# Side-chain preferences of a minibinder against an HTH cro/C1-type domain

The target is an HTH cro/C1-type domain-containing protein.

Target sequence: MWLTTEAFNVIVNRLKVYRAANGWTQQDLADRLGVTRQTIAAVENGKYSLSLKMAFDIAKAFGVQLQDVFQDADEKDK

Starting minibinder sequence: SSPESNRASRKLTGILNSIISQLKAFPKDAQKVAELRAELSRQLEIIKGAPLSKAQKQSLMEKAADIYDIIYELEIANQ

Predicted structure:
């Protein structure tokens, strides 16, 4: 049984939108999450397998719910 | 989208494109880069309050985020 920490990268993400709303650079967000700027860039570009913990940490940093930042592609139009 | 939102979107897009062009023209001018960062922050607040569709606002906010990252790279390079 594989660990559930493996994330699928099929999710529409609004990371840039929320980051801009806070006036943050990728480095600013990286600092808040304890990761590298390159990691944030990879997440924004859909090139990073995002753990559940990291997804919640991102939502917490923005002060919003997980589904506000990350949505299933089929739910994008809601 | 309405004619009003389309006009706002075109105007704000043009302003953001102007910021990008100036960053490209003066990448090593630390004072100019700092001025453009301040201008971008002002434009971000205008975008937040502008009469834009949801899609137009999202697009402009993403563009602003990209410009912040260009500015960060230039600020680091100029230290």
């Amino acid at each position: 049984m594989w660990l559930t920490t493996e994330a699928f990268n099929v999710i529409v993400n609004r990371l840039k939108v929320y980051r801009a709303a806070n006036g943050w650079t990728q480095q600013d967000l990286a600092d808040r999450l304890g990761v590298t700027r390159q990691t944030i860039a990879a997440v924004e570009n859909g090139k990073y397998s995002l753990s559940l913990k990291m997804a919640f940490d991102i939502a917490k940093a923005f002060g919003v719910q997980l589904q506000d930042v990350f949505q299933d592609a089929d739910e994008k139009d809601k | 989208s309405s004619p009003e939102s389309n006009r706002a979107s075109r105007k704000l897009t043009g302003i953001l494109n102007s910021i990008i062009s100036q960053l490209k023209a003066f990448p090593k001018d630390a004072q100019k880069v700092a001025e453009l960062r301040a201008e971008l922050s002002r434009q971000l607040e205008i975008i937040k309050g502008a009469p834009l569709s949801k899609a137009q606002k999202q697009s402009l906010m993403e563009k602003a985020a990209d410009i912040y990252d260009i500015i960060y790279e230039l600020e680091i390079a100029n230290q």

All structures and effects on binding described here are predicted by computation, and none has been measured in the laboratory.

## Target-facing positions on binder helices 2 and 3

The mutation A65->L, in binder helix 3, is predicted to impair binding relative to the starting design, which serves as the parent. The binder's A65 rests against target K16, whereas the leucine candidate cannot be placed on the target with confidence. The two surfaces probably approach closely here, leaving room for a methyl group but little more. Alanine is retained.

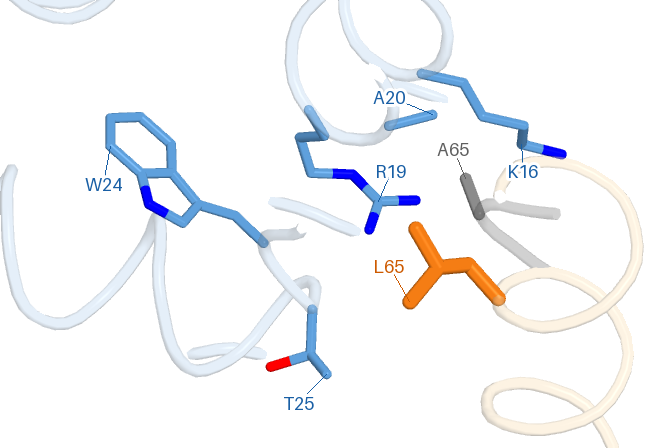
Binder mutation A65->L, with the old side chain in gray, the new one in orange, and target residues K16, R19, A20, W24 and T25 in blue. Each close-up shows one of several predicted models, with close polar atoms joined by dashes; the text goes by what most predictions agree on, which may be fewer bonds.

Farther along the same helix, Y72->L is computed to be unfavorable. The parent's tyrosine lies across target T25, Q27 and R37 and forms a hydrogen bond with Q27. No reliable complex emerges with leucine, which has neither a flat ring nor a hydroxyl group and may be a poor match for this polar patch. The parent keeps Y72.

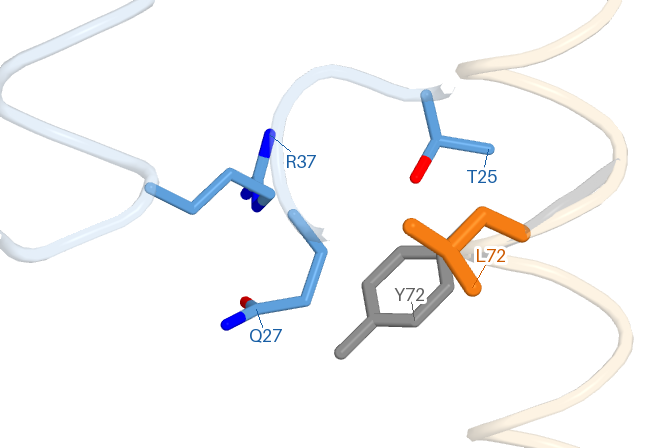
Y72->L, superimposed on the parent's pose, with target T25, Q27 and R37.

The candidate carrying L44->F, in helix 2, is far inferior by the score and is set aside. Binder L44 makes a nonpolar contact with target A20, and with phenylalanine the binding arrangement becomes uncertain. Since both side chains are hydrophobic, shape is the likelier difficulty: a broad, rigid ring may not fit where the branched leucine does.

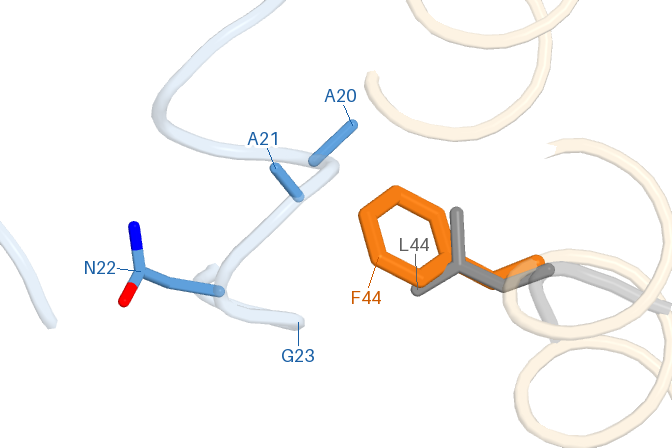
L44->F, laid onto the parent's pose, beside target A20, A21, N22 and G23.

Reversing a charge in binder helix 2 with R37->E is predicted to be harmful. The binder's R37 only grazes target T25, yet the glutamate candidate has no well-defined position on the target. So slight a contact does not explain the result, although a change in longer-range electrostatics could contribute. The arginine stays.

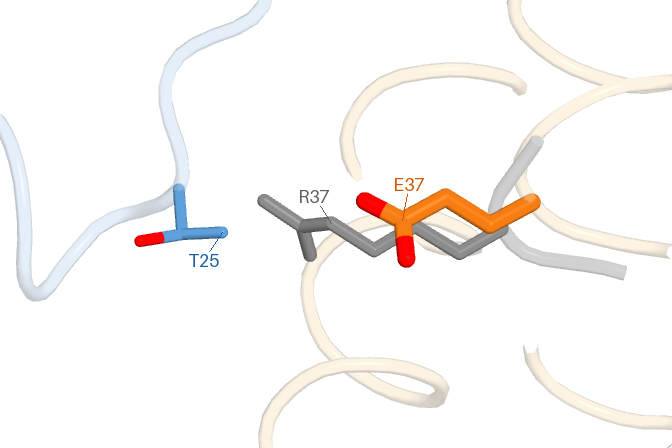
Binder mutation R37->E near target T25.

## Binder helix 3, from target V17 to target R37

Q58->I, in helix 3, is predicted to improve binding greatly. Both the old and the new side chain lie against target V17, but isoleucine meets the valine with hydrocarbon in place of a polar amide, which probably makes the contact easier to shield from water. Elsewhere, binder A65 gains a backbone hydrogen bond to target R19, and binder K54 is no longer close to the like charge of target R14. These shifts may share in the gain. This candidate becomes the parent.

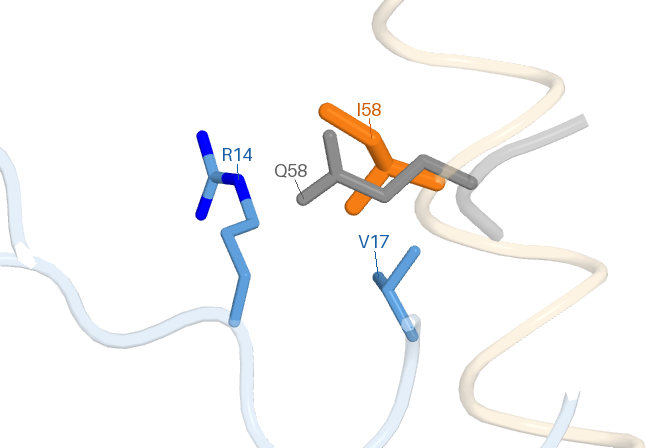
Q58->I with target R14 and V17.

On this parent, A65->Y is computed to be strongly unfavorable and is not kept. The binder's alanine now both touches target K16 and makes the backbone hydrogen bond to target R19, while the tyrosine candidate yields no dependable model of the complex. A backbone hydrogen bond requires the chains to lie close together, and an aromatic ring plausibly holds them apart.

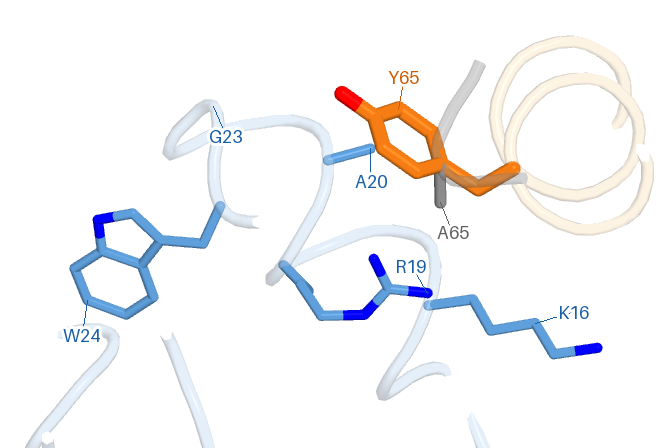
A65->Y among target K16, R19, A20, G23 and W24.

Shortening an acidic side chain near the end of helix 3, E73->D, is predicted to be helpful. Glutamate and aspartate each form a salt bridge with target R37, so the contacts alone do not account for the difference. With one less methylene group, aspartate may give up less freedom of motion on pairing, or may hold its carboxylate at a better distance. D73 is carried forward together with I58.

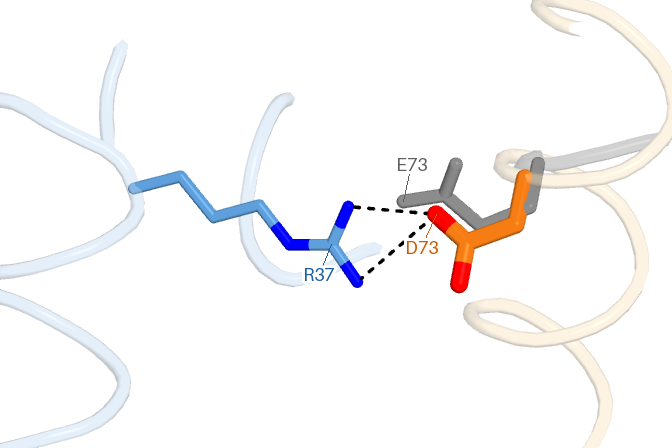
E73->D opposite target R37.

Y68->H is predicted to be harmless, though it brings no clear benefit. In the parent, this helix 3 tyrosine covers G23 in a target loop. Histidine keeps that contact and also meets target W24 and T25. Glycine leaves the loop backbone exposed, and either flat ring can apparently lie against it. Touching more of the loop gives no computed advantage, and Y68 remains.

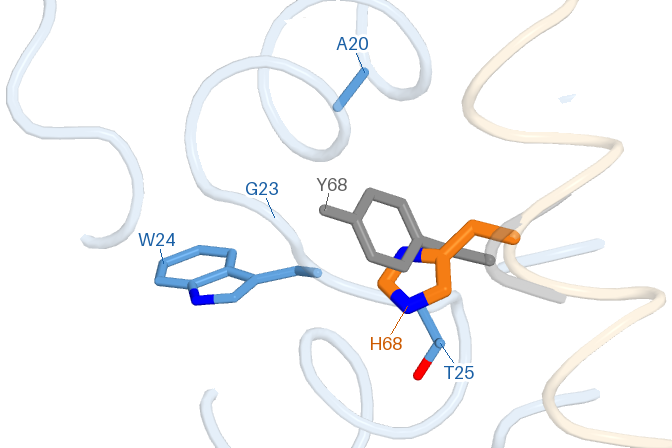
Y68->H beside target A20, G23, W24 and T25.

The mutation M61->V is predicted to impair binding severely. From helix 3, the parent's methionine spreads over target V17, A20 and A21, a patch of small nonpolar side chains on a helix. The valine candidate does not settle into a trustworthy pose. Valine is probably too short to span the patch, and its branching next to the backbone also suits a helix less well. Methionine is retained.

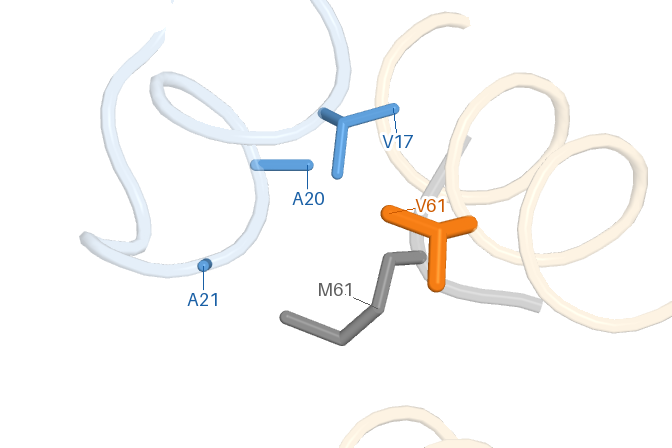
M61->V facing target V17, A20 and A21.

With D69->Q, the candidate is far inferior to the parent by the score. Binder D69, in helix 3, forms a salt bridge with target R19, accepts a hydrogen bond from the backbone of target Q26 and sits against that residue. Glutamine leaves the placement of the binder in doubt. It can still form hydrogen bonds, but it is longer and uncharged, which suggests that the site depends on a compact carboxylate able to serve both partners. D69 stays.

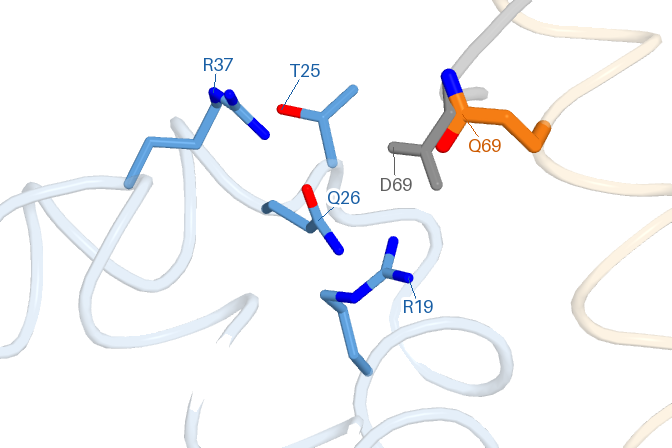
D69->Q with target R19, T25, Q26 and R37.

Enlarging binder position 58 with I58->W is computed to be about neutral. The parent's isoleucine contacts target R14 and V17, and tryptophan contacts the same residues. The position seems to call for nonpolar surface next to the valine while tolerating quite different sizes and shapes. As the larger ring adds nothing evident, the parent keeps isoleucine.

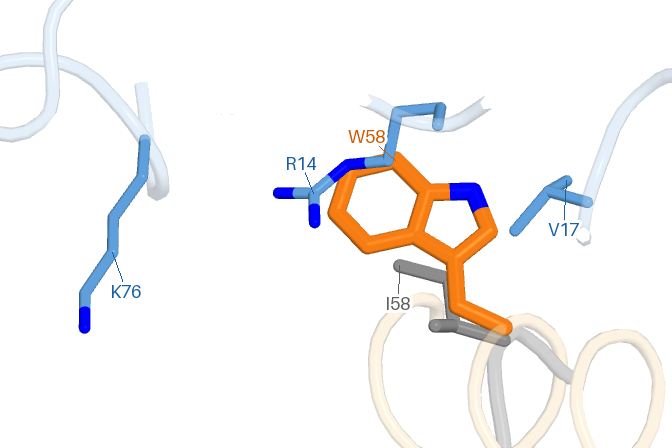
I58->W near target R14, V17 and K76.

## The surface facing target K16, R19 and T25 to Q27

A65->R is predicted to be very harmful and is not adopted. Alanine's contact with target K16 and its backbone hydrogen bond to target R19 give way to a complex that cannot be modelled reliably. Arginine would bring a positive charge near both of these basic residues. Repulsion may add to the penalty, but uncharged leucine and tyrosine are also unfavorable here, so bulk is the more general explanation.

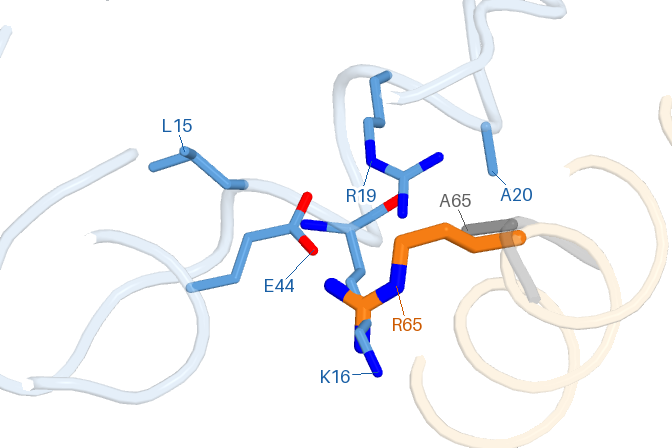
A65->R, overlaid on the parent's pose, with target L15, K16, R19, A20 and E44.

The mutation D69->I is computed to be highly unfavorable. Isoleucine still leans on target Q26, but the salt bridge to target R19 and the hydrogen bond to the Q26 backbone are both gone. Taken with the glutamine candidate, this suggests that aspartate's value lies in its charge and hydrogen-bonding geometry, which simply filling the space cannot replace. The parent is unchanged.

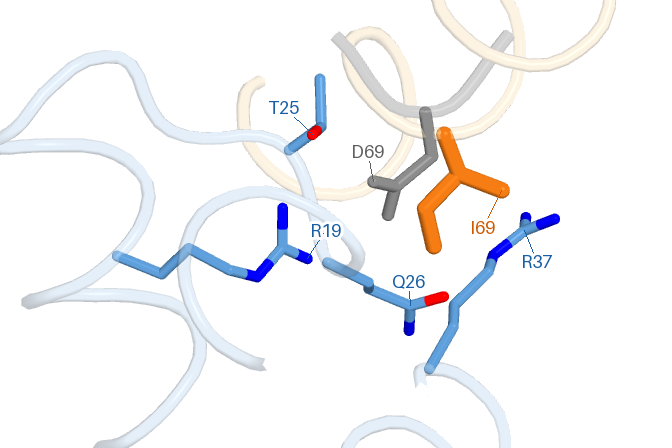
D69->I among target R19, T25, Q26 and R37.

Y72->N gives a candidate that is inferior by the score. In the current parent, the tyrosine lies against target T25 and Q27, whereas asparagine reaches only T25. Binder D69 also comes close to target E44, an encounter between two negative charges. Because polar asparagine and nonpolar leucine both fall short, the reach and breadth of the ring probably matter more than polarity alone. Tyrosine is kept.

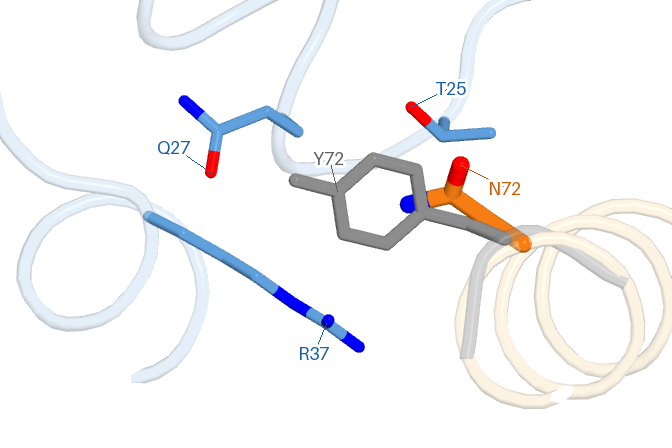
Y72->N beside target T25, Q27 and R37.

Introducing tryptophan with A65->W is predicted to impair binding sharply. Where the parent's alanine fits against target K16 and bonds through the backbone to target R19, this candidate has no convincing bound arrangement. Aliphatic, aromatic and basic replacements have now all been unfavorable. Each is larger than alanine, which points to a lack of space, and A65 remains.

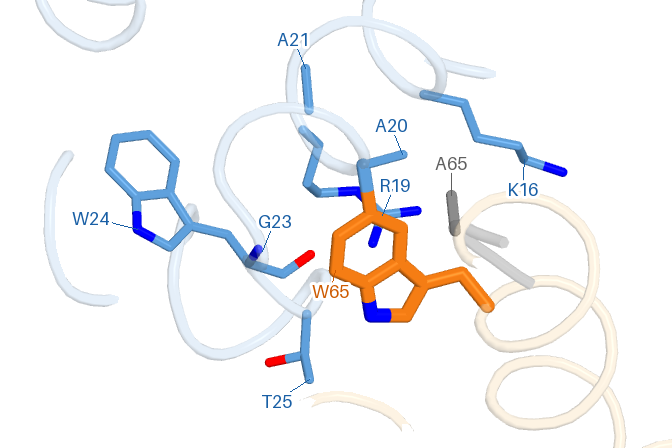
A65->W with target K16, R19, A20, A21, G23, W24 and T25.

## Charged positions along binder helix 3

D73->Y is computed to be very unfavorable. The parent's aspartate pairs with target R37, while tyrosine makes no persistent contact with the target. An aromatic ring can in principle stack on an arginine, but no such interaction is maintained in this model, so the salt bridge appears to be lost without compensation. The mutation is dropped.

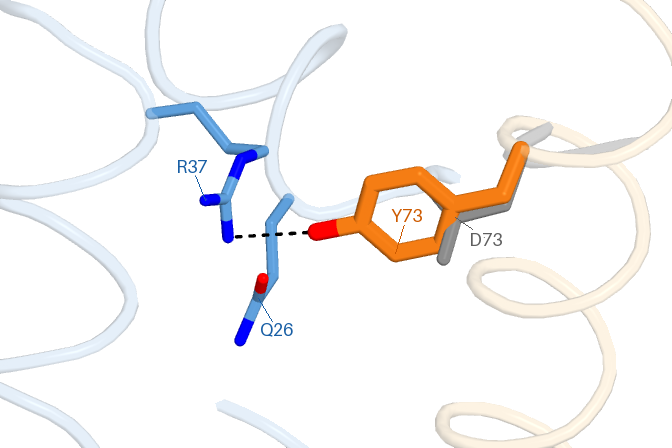
D73->Y near target Q26 and R37.

At the same position, D73->W is far inferior by the score. Tryptophan does lie against target R37, but it cannot form the salt bridge that aspartate makes. The two aromatic candidates thus fare poorly whether or not the ring meets the arginine, implying that this site rewards a negative charge more than added surface. Aspartate is retained.

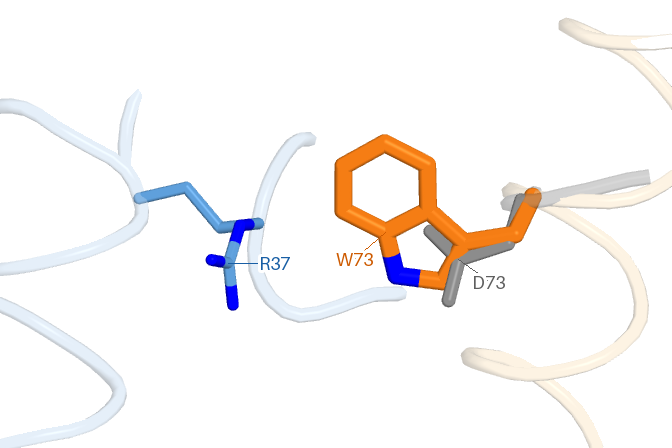
D73->W opposite target R37.

Trimming a side chain with D66->A is predicted to be harmful. Binder D66 forms a salt bridge with target K16, and alanine has no lasting contact with the target. Alanine generally favors a helix more than aspartate does, but any such benefit seems to be outweighed by the loss of the charge pair. The parent keeps D66.

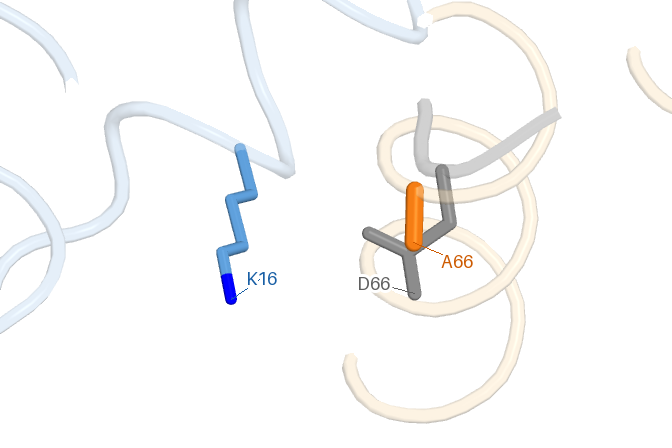
D66->A with target K16.

The mutation K57->Y is predicted to improve binding. The parent's lysine does not engage the target consistently, and tyrosine only brushes target V17. The ring may extend the nonpolar surface beside binder I58 and M61, and removing a positive charge may help near a target face rich in basic residues. The contact is too marginal to establish either explanation. Y57 is carried forward.

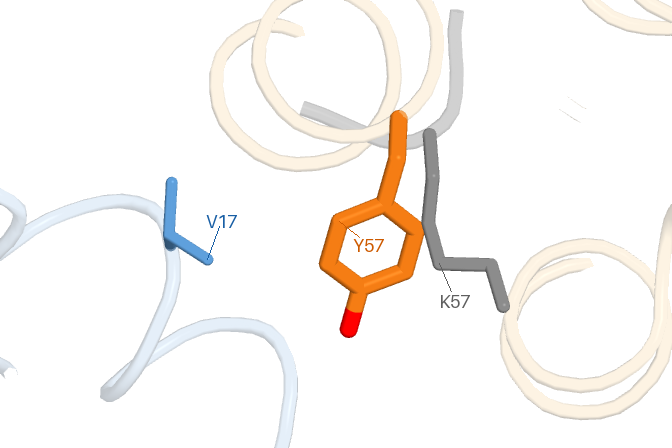
K57->Y near target V17.

## The interface as a whole

The best design overall combines K57->Y, Q58->I and E73->D, all in helix 3. It is far superior to the starting design by the score, and its interface is predicted with confidence.

Final minibinder sequence: SSPESNRASRKLTGILNSIISQLKAFPKDAQKVAELRAELSRQLEIIKGAPLSKAQYISLMEKAADIYDIIYDLEIANQ

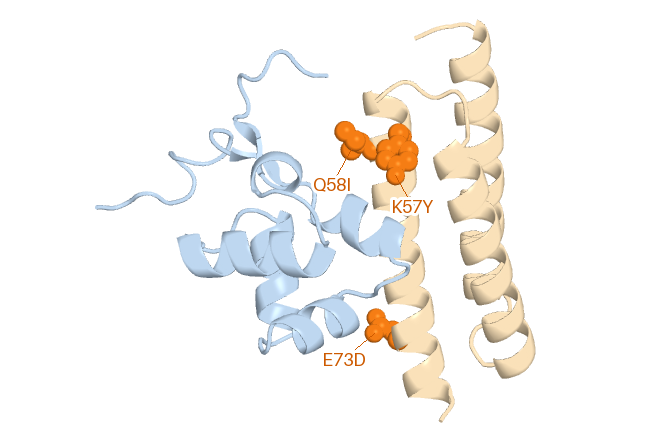
The whole final complex, with the target in pale blue, the binder in pale orange, and the side chains that differ from the start (Y57, I58 and D73) as orange spheres.

Binder helix 3 carries most of the modelled interface, and helix 2 supports it through L44 on target A20 and through K48, which forms a hydrogen bond with the backbone of target A21. Binder K54 lies against target D77 and K78, and binder E62 against target K16. No candidate alters K48, K54 or E62, so their importance is untested.

The predictions favor a binder that covers target V17, A20 and A21 with well-fitted nonpolar side chains. This means isoleucine or tryptophan in preference to glutamine at binder position 58, the long and flexible methionine at 61, and leucine at 44. Tyrosine is preferred to lysine at neighboring position 57, for reasons the contacts leave open. Position 65, which sits close to target K16 and R19, is best kept as small as alanine.

Beyond that patch, the predictions favor acidic side chains opposite the target's basic ones: binder D66 for target K16, binder D69 for target R19 and the Q26 backbone, and binder D73 for target R37, where aspartate is preferred to glutamate. Flat rings suit the target stretch from G23 to Q27, with tyrosine or histidine at binder position 68 and tyrosine at 72.

The binder changes to avoid, by these predictions, are added bulk at 65, phenylalanine at 44, shorter side chains such as valine at 61 or leucine and asparagine at 72, and glutamate at 37. Loss of the negative charge is computed to be unfavorable at 66, and strongly so at 69 and 73, even when the replacement still touches the target.